# Side-chain changes in a nanobody against a putative pre-16S rRNA nuclease

An asparagine, flanked by an alanine and a glycine on a short strand, is the landmark of this site on the putative pre-16S rRNA nuclease from Bacteroides thetaiotaomicron. A hydrophobic loop precedes it, and helices carrying both aliphatic and charged side chains lie nearby.

Target sequence: MSRIVAIDYGRKRTGIAVSDTLQLIANGLTTVPTHELLNFIGGYVAKEPVERIIIGLPKQMNNEASENMKNIEPFVRSLKKRFPELPVEYVDERFTSVLAHRTMLEAGLKKKDRQNKALVDEISATIILQTYLESKRF

Starting nanobody: EVQLVESGGGLVQPGGSLTLSCAASGFTFILYQLAWYRQAPGKKRELVAFINIIGIATYMDSVKGRFTISRDNAKNSVYLQMNSLRAEDTAVYYCAAIPIRSLDTSWGQGTLVTVSS

Here is the predicted structure of the unmutated complex.
């Protein structure tokens, strides 16, 4: 087995999470400016064994979701052109971001940490990946 | 700094149950994923159960359906409920804290679980 990379694609910022090589544990890796995303992924894939990239889909039935999808598709085309052997899969993220935010509030995370957008993005990407890993194991 | 203190280990007969507890301090608990690992004599340490920051759990196949991991963010604690115990579950069990932003794992000292007639 090798790593799975999860991308919580955003217009300005993108959160990234990675699994271990046994695909049991998801961890936040970093948040990057979205215009740097392709180069970041390319560098990571060159150095680490990556089996698959998963990308969270925007919420359905939402105009903002439609606009973000228009930005995601060119990125995925560029990624597949650069790495034609690397599968890219979309996953539903409708509830994972809401759950991440709620968990931070319920656990008493301080306001400054909840307002740290990079931290929130990494948590969202980690939840997307962990949910994917659990579904794969059944 | 990071402190993890396991408790609840002991001797139990096959088919029995134990609950392991791990009290955590010295870090922002919600920013850490929690896990239980075990190490049997002469074997490498292996992941048993993992729980992410929102409470979604993952289990090794050999314990799925028998063990349940849970976390209590208000008490900074993680638990492992072990049911239908078997001799092969005999091991030192370690609590682990895994920060969401790195792969650096912090470990407890371990608690021994012995499953024997």
């Amino acid at each position: 087995m090798s790593r799975i990379v999860a991308i919580d694609y955003g217009r300005k910022r993108t959160g990234i999470a990675v699994s271990d090589t046994l695909q049991l544990i998801a961890n936040g890796l970093t948040t990057v400016p979205t215009h740097e995303l392709l180069n970041f992924i390319g560098g990571y894939v060159a150095k680490e064994p990556v089996e698959r990239i998963i990308i969270g889909l925007p919420k359905q039935m939402n105009n903002e979701a439609s606009e973000n999808m228009k930005n995601i598709e060119p990125f995925v085309r560029s990624l597949k052109k650069r790495f034609p052997e690397l599968p890219v899969e979309y996953v539903d993220e409708r509830f994972t971001s809401v759950l991440a935010h709620r968990t931070m509030l319920e656990a008493g995370l301080k306001k400054k940490d909840r307002q740290n957008k990079a931290l929130v993005d990494e948590i969202s990407a980690t939840i997307i990946l962990q949910t994917y890993l659990e579904s794969k194991r059944f | 700094e990071v402190q993890l203190v396991e408790s609840g280990g002991g001797l139990v007969q096959p088919g029995g149950s134990l609950t392991l507890s791990c009290a955590a301090s010295g870090f922002t608990f919600i920013l850490y994923q929690l896990a239980w690992y075990r190490q049997a004599p002469g074997k490498k340490r292996e992941l048993v159960a993992f729980i992410n920051i929102i409470g979604i759990a993952t289990y090794m196949d050999s314990v799925k359906g028998r063990f349940t991991i849970s976390r209590d963010n208000a008490k900074n604690s993680v638990y492992l409920q072990m049911n239908s115990l078997r001799a092969e579950d005999t091991a030192v069990y370690y609590c682990a804290a895994i920060p969401i932003r790195s792969l650096d794992t912090s470990w407890g000292q371990g608690t021994l679980v012995t499953v024997s007639s």

Every structure and effect on binding described here was computed, and none was measured. Each variant was made from the best design so far, the incumbent, and compared with it. Numbering runs sequentially along each chain and follows no antibody scheme.

## Tyr59→Glu

Tyr59→Glu, in CDR2, left predicted binding as poor as at the start. The starting design could not be placed reliably on the target, and trading an aromatic ring for a carboxylate did not alter that. The start remained the incumbent.

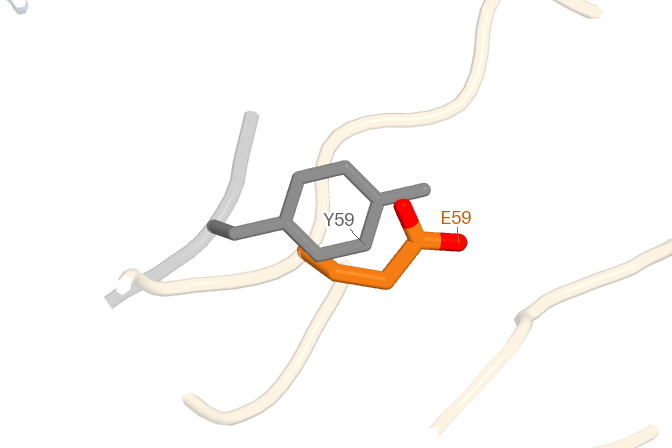
Tyr59→Glu has no target residue near enough to draw; close-ups show the old side chain in gray, the new one in orange and target residues in blue. The close-ups each come from a single predicted structure, whose polar contacts are dashed; some don't hold up in repeat predictions, and the text doesn't count them.

## Gln33→Ile

The CDR1 change Gln33→Ile made no difference to predicted binding and was dropped. A branched hydrocarbon replaced a polar amide, but neither version had a dependable pose from which to read contacts.

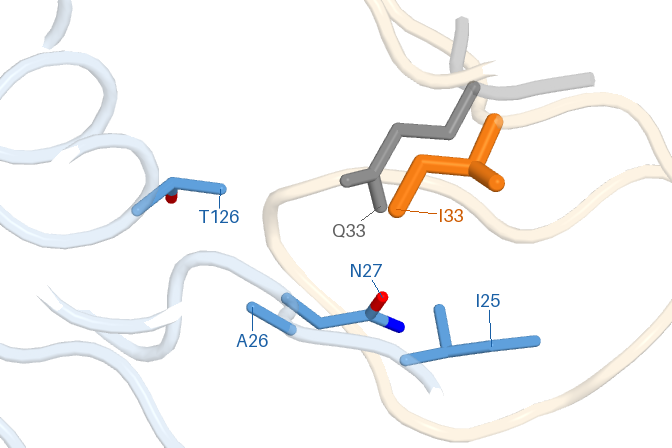
Gln33→Ile, with target Ile25, Ala26, Asn27 and Thr126.

## Pro99→Leu

With Pro99→Leu in CDR3, binding was predicted to stay equally poor. Removing a proline generally frees the backbone, yet the nanobody's placement remained uncertain, and the proline was kept.

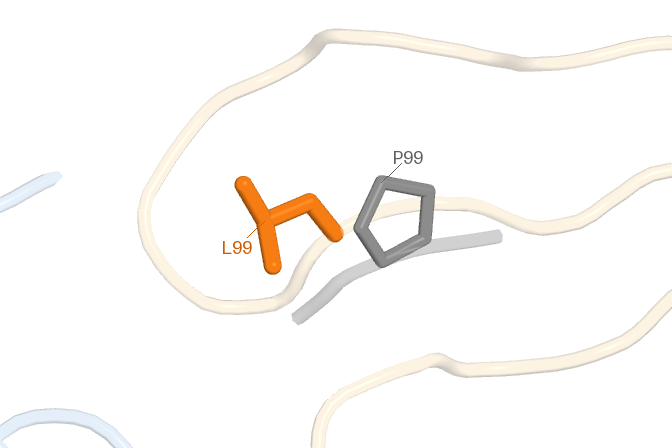
Pro99→Leu, with no target residue close enough to appear.

## Phe50→Ser/Ser102→His

Phe50→Ser/Ser102→His was predicted neither to strengthen nor to weaken binding. Taking a ring out of CDR2 and adding one to CDR3 still produced no trustworthy interface, so neither change was retained.

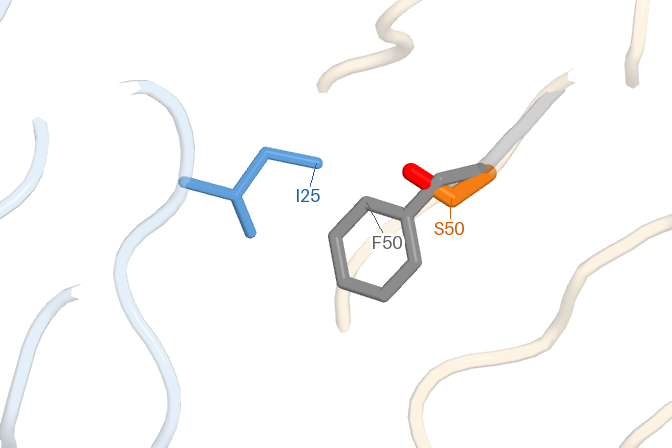
Phe50→Ser beside target Ile25, with the old binder overlaid on the new pose.

## Ile30→Val

Ile30→Val, in CDR1, was predicted to strengthen binding, and this variant became the incumbent. The nanobody now had a credible pose, with its Val30 resting against target Ala107 and Leu109, where a helix gives way to a loop.

Valine keeps isoleucine's branched, hydrophobic character with one carbon fewer, which may suit a shallow patch. That is only an inference, since Ile30 offered no reliable contacts for comparison.

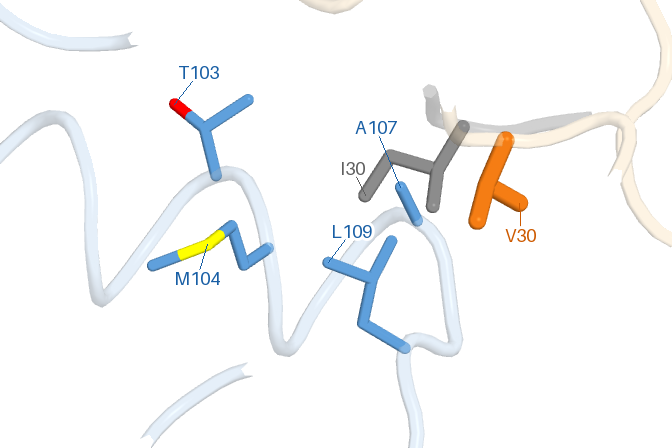
Ile30→Val among target Thr103, Met104, Ala107 and Leu109.

## Leu31→Trp/Pro99→Gln

The pair Leu31→Trp/Pro99→Gln was predicted to weaken binding and was discarded. In the incumbent, CDR1 Leu31 lay against target Leu109 and Leu119, while CDR3 Pro99 made a backbone hydrogen bond to target Asn27. The variant no longer had a dependable pose. Tryptophan may have been too bulky for the leucine patch, or glutamine may have loosened CDR3, but the two effects could not be separated.

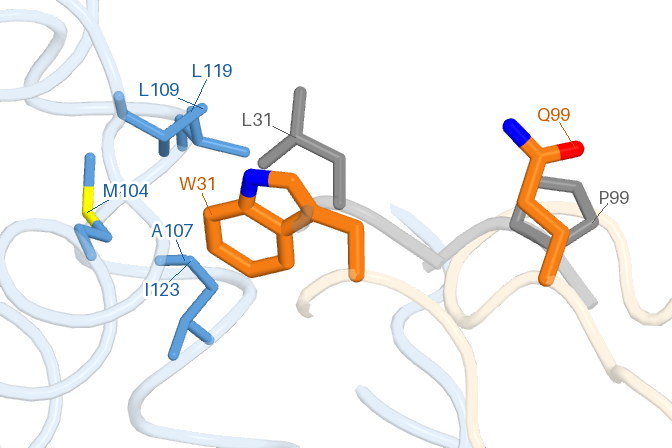
Leu31→Trp/Pro99→Gln, with target Met104, Ala107, Leu109, Leu119 and Ile123.

## Thr58→Arg/Ile100→Gln

Weaker binding was predicted for Thr58→Arg/Ile100→Gln, so the incumbent stood. CDR2 Thr58 had hydrogen-bonded to target Gln130 and Glu134. CDR3 Ile100 had touched target Thr126 and paired its backbone with that of target Gly28.

After the changes, the nanobody's position became uncertain. A long arginine probably could not reproduce threonine's short-range bonds, and glutamine made a hydrophobic position polar. Either could have been responsible.

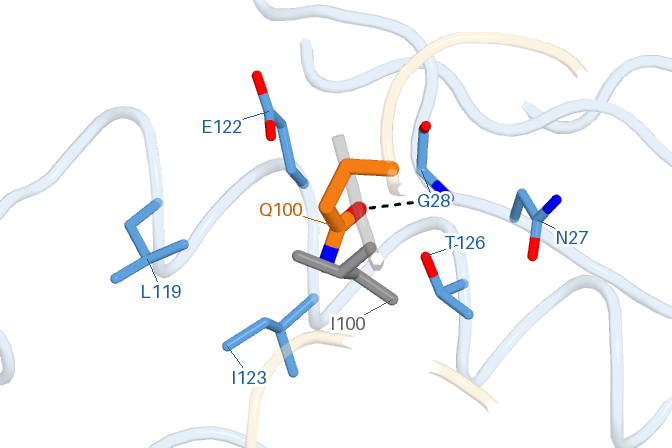
Ile100→Gln, with target Asn27, Gly28, Leu119, Glu122, Ile123 and Thr126.

## Leu103→Phe

In CDR3, Leu103→Phe was predicted to strengthen binding and was carried forward alongside Val30. Leucine had only grazed target Asn27, whereas phenylalanine lay against target Val18, Ser19, Asp20, Ile25 and Asn27.

The broad, flat ring apparently covered a stretch of strand and loop beyond leucine's reach. This seems to have outweighed losses elsewhere, as binder Ile100 parted from target Thr126 and binder Arg101 from target Leu119.

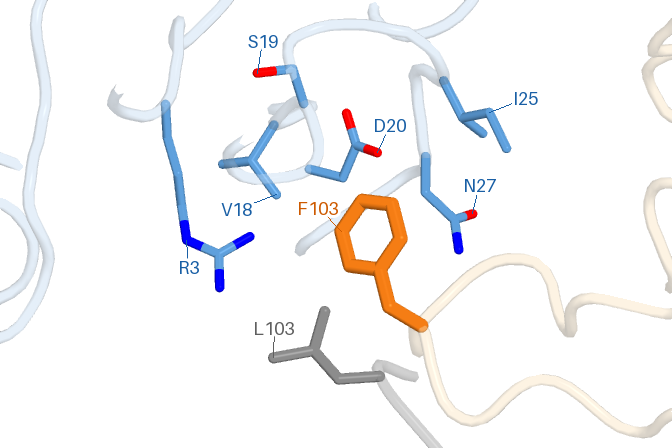
Leu103→Phe, with target Arg3, Val18, Ser19, Asp20, Ile25 and Asn27.

## Ser102→His

On its own, Ser102→His was predicted to weaken binding. Both versions of this CDR3 residue made a backbone hydrogen bond to target Asn27, and histidine added another to the backbone of target Gly28.

Packing shifted in the other loops. Binder Val30 lost target Leu109 and binder Ile54 lost target Thr103, while binder Leu31 gained target Ala107, among other exchanges. These mixed contacts did not clearly explain the result. Serine stayed.

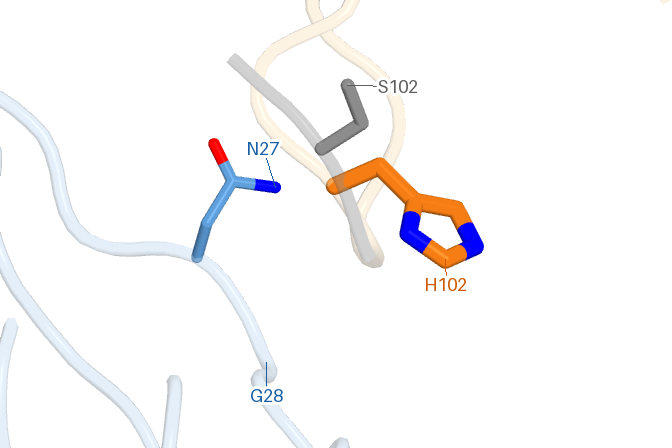
Ser102→His beside target Asn27 and Gly28.

## Arg101→Lys

Predicted binding weakened with Arg101→Lys, and the incumbent kept its CDR3 arginine. That residue had both leaned on target Glu122 and formed a salt bridge with it. Lysine preserved only the salt bridge.

Farther away, binder Thr58 lost its hydrogen bond and packing with target Glu134. New contacts from binder Thr58 to target Arg137 and from binder Lys64 to target Phe138 apparently did not compensate. Conserving the charge was not enough to conserve the interface.

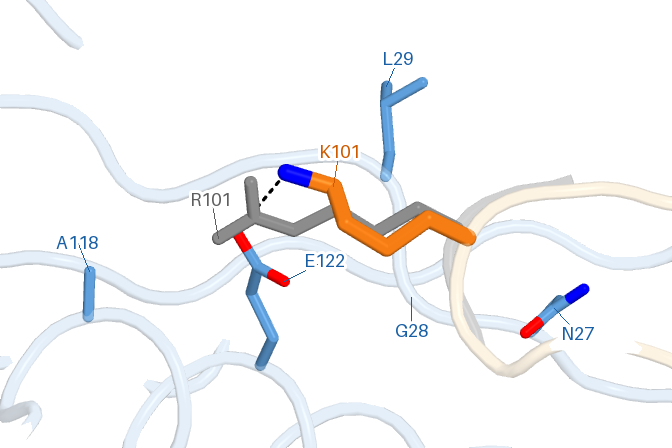
Arg101→Lys, with target Asn27, Gly28, Leu29, Ala118 and Glu122.

## Ile54→Leu

Ile54→Leu, in CDR2, left predicted binding about the same and was not adopted. Isoleucine had touched target Thr103 and Ile127, and leucine kept Ile127 while exchanging Thr103 for target Leu99. Next door, binder Ile53 picked up target Thr103 and released target Ile123. This helical surface seemed able to accommodate either isomer through small rearrangements.

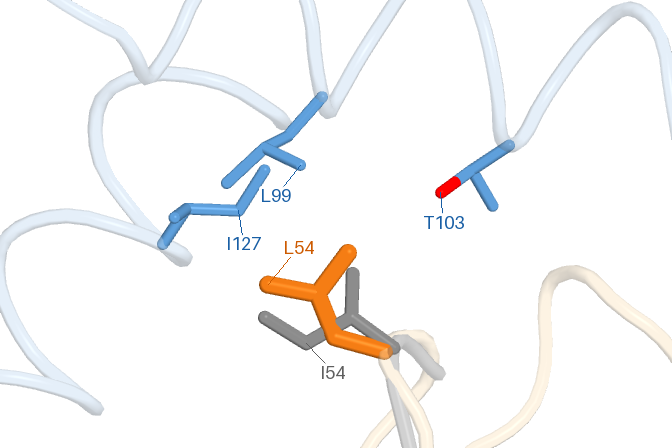
Ile54→Leu with target Leu99, Thr103 and Ile127, the old binder superimposed on the new pose.

## Arg101→His

Arg101→His had little effect on predicted binding, so the incumbent was unchanged. Histidine gave up arginine's salt bridge and packing with target Glu122 and made a backbone hydrogen bond to target Asn27. Binder Ile100 also regained target Thr126.

The salt bridge therefore looked dispensable, since lysine had kept it and fared worse. Unlike the lysine variant, this one preserved the hydrogen bond from binder Thr58 to target Glu134, which may account for part of the difference.

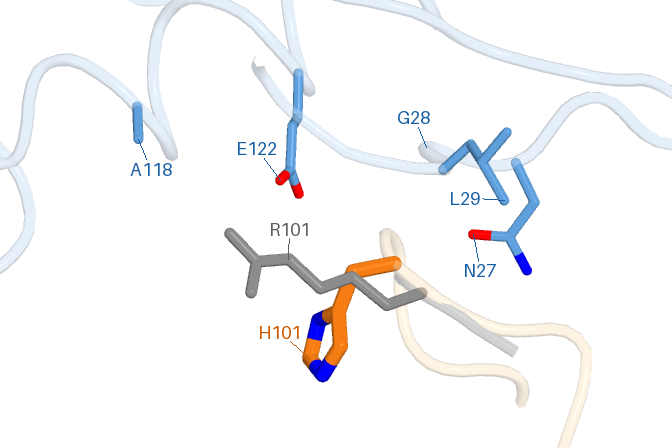
Arg101→His, with target Asn27, Gly28, Leu29, Ala118 and Glu122.

## Ile54→Tyr

Ile54→Tyr was predicted to weaken binding and was set aside. Tyrosine kept target Thr103, lost Ile127, and reached Leu109, Ile123 and Thr126 on the same surface. Although neighbouring CDR2 residues gained contacts, binder Val30 left target Leu109, and binder Gln33 lost its hydrogen bond to the backbone of target Ala26.

Because leucine had been tolerated here, a plausible reading is that the larger, more polar ring disturbed how the nanobody sat against the helices.

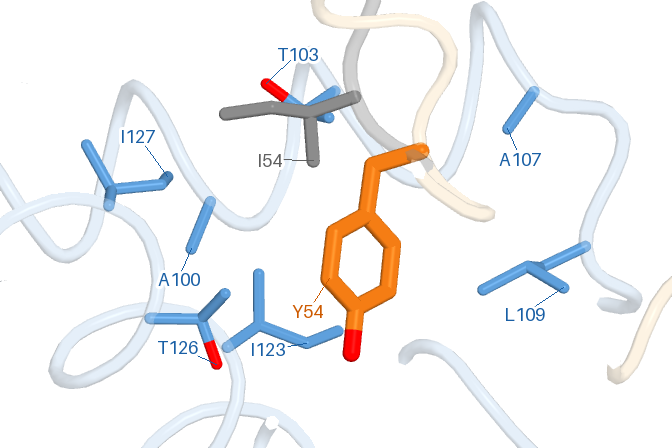
Ile54→Tyr, with target residues including Thr103, Leu109, Ile123, Thr126 and Ile127.

## Ile54→Tyr/Ile56→Val

For Ile54→Tyr/Ile56→Val, both in CDR2, the prediction was weaker binding than the incumbent's. Tyr54 retained isoleucine's target partners, Thr103 and Ile127, and added Ile123 and Thr126. Binder Ile56 had made no consistent contact, and Val56 merely brushed target Glu134, against which binder Thr58 no longer packed. Shortening a neighbour did not rescue the tyrosine, and both isoleucines stayed.

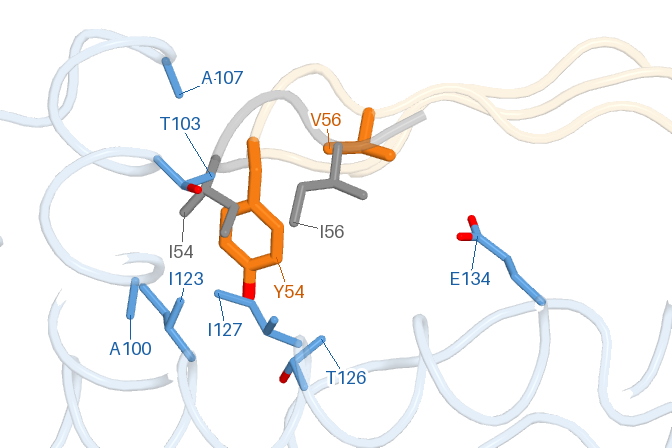
Ile54→Tyr/Ile56→Val, with target residues including Thr103, Ile123, Thr126, Ile127 and Glu134.

## Ile100→Phe

Ile100→Phe was predicted to strengthen binding greatly, giving a new incumbent. The CDR3 isoleucine had been holding the target only through a backbone hydrogen bond with Gly28. Phenylalanine traded that bond for packing against target Gly28, Leu119, Glu122, Ile123 and Thr126.

Glycine has no side chain, so it probably leaves a hollow between the strand and the adjacent helix. An aromatic ring could fill that space and engage both walls, as isoleucine apparently could not.

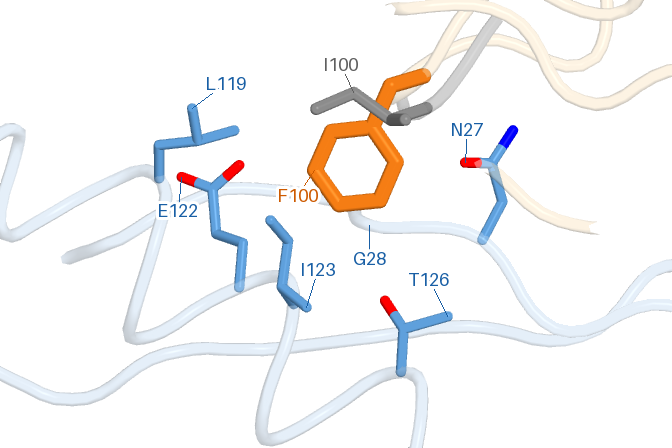
Ile100→Phe among target Asn27, Gly28, Leu119, Glu122, Ile123 and Thr126.

## Gln33→Asn/Ala57→Pro

Together, Gln33→Asn/Ala57→Pro were predicted to strengthen binding slightly, and both were kept. In CDR1, the shorter amide retained the hydrogen bond to target Asn27 but lost the one to the backbone of target Ala26. In CDR2, proline only skimmed target Glu134, as alanine had.

Binder Thr58 gained a hydrogen bond to target Gln130, and binder Arg101 paired backbones with target Gly28. Some packing disappeared, including that of binder Phe100 with target Thr126. Proline may have steadied CDR2, but neither change was tested alone.

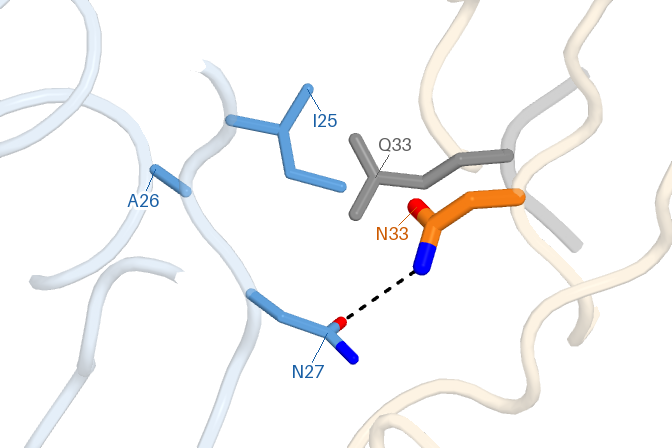
Gln33→Asn beside target Ile25, Ala26 and Asn27.

## What this target wants from a binder

The best design overall carried Ile30→Val/Gln33→Asn/Ala57→Pro/Ile100→Phe/Leu103→Phe. It had a confidently modelled interface and was predicted to bind far more strongly than the start.

Its sequence: EVQLVESGGGLVQPGGSLTLSCAASGFTFVLYNLAWYRQAPGKKRELVAFINIIGIPTYMDSVKGRFTISRDNAKNSVYLQMNSLRAEDTAVYYCAAIPFRSFDTSWGQGTLVTVSS

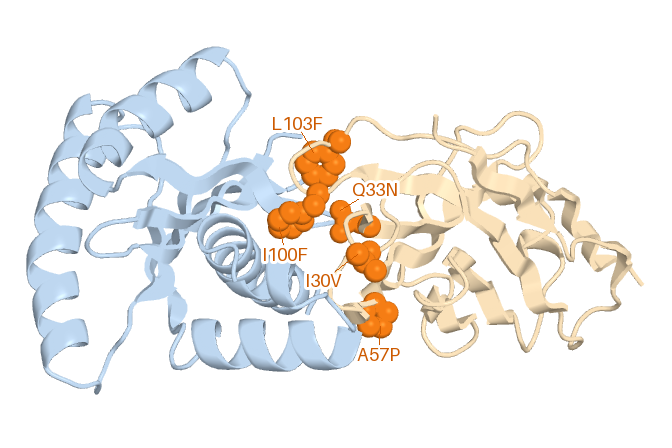
The whole final complex, with the target in pale blue, the binder in pale orange and side chains that differ from the start as orange spheres.

The predictions favored aromatic rings in CDR3 above all: Phe100 between the target's Gly28 strand and Ile123 helix, and Phe103 over target Val18 and Ile25. Around them, the backbone of binder residues 99, 101 and 102 hydrogen-bonded to target Asn27 and Gly28, joined by an amide side chain at binder position 33.

Against the helices, they favored modest aliphatic side chains, with valine at binder position 30 and isoleucine or leucine at 54. The small, polar Thr58 of the binder served target Gln130 and Glu134, though it was never changed alone. Binder position 101 accepted arginine or histidine.

The predictions argued against tyrosine at binder position 54, lysine at 101 and histidine at 102, and against the pairs Leu31→Trp/Pro99→Gln and Thr58→Arg/Ile100→Gln. Extra bulk was favored where the target appeared to have room for it, on either side of the strand bearing its Asn27.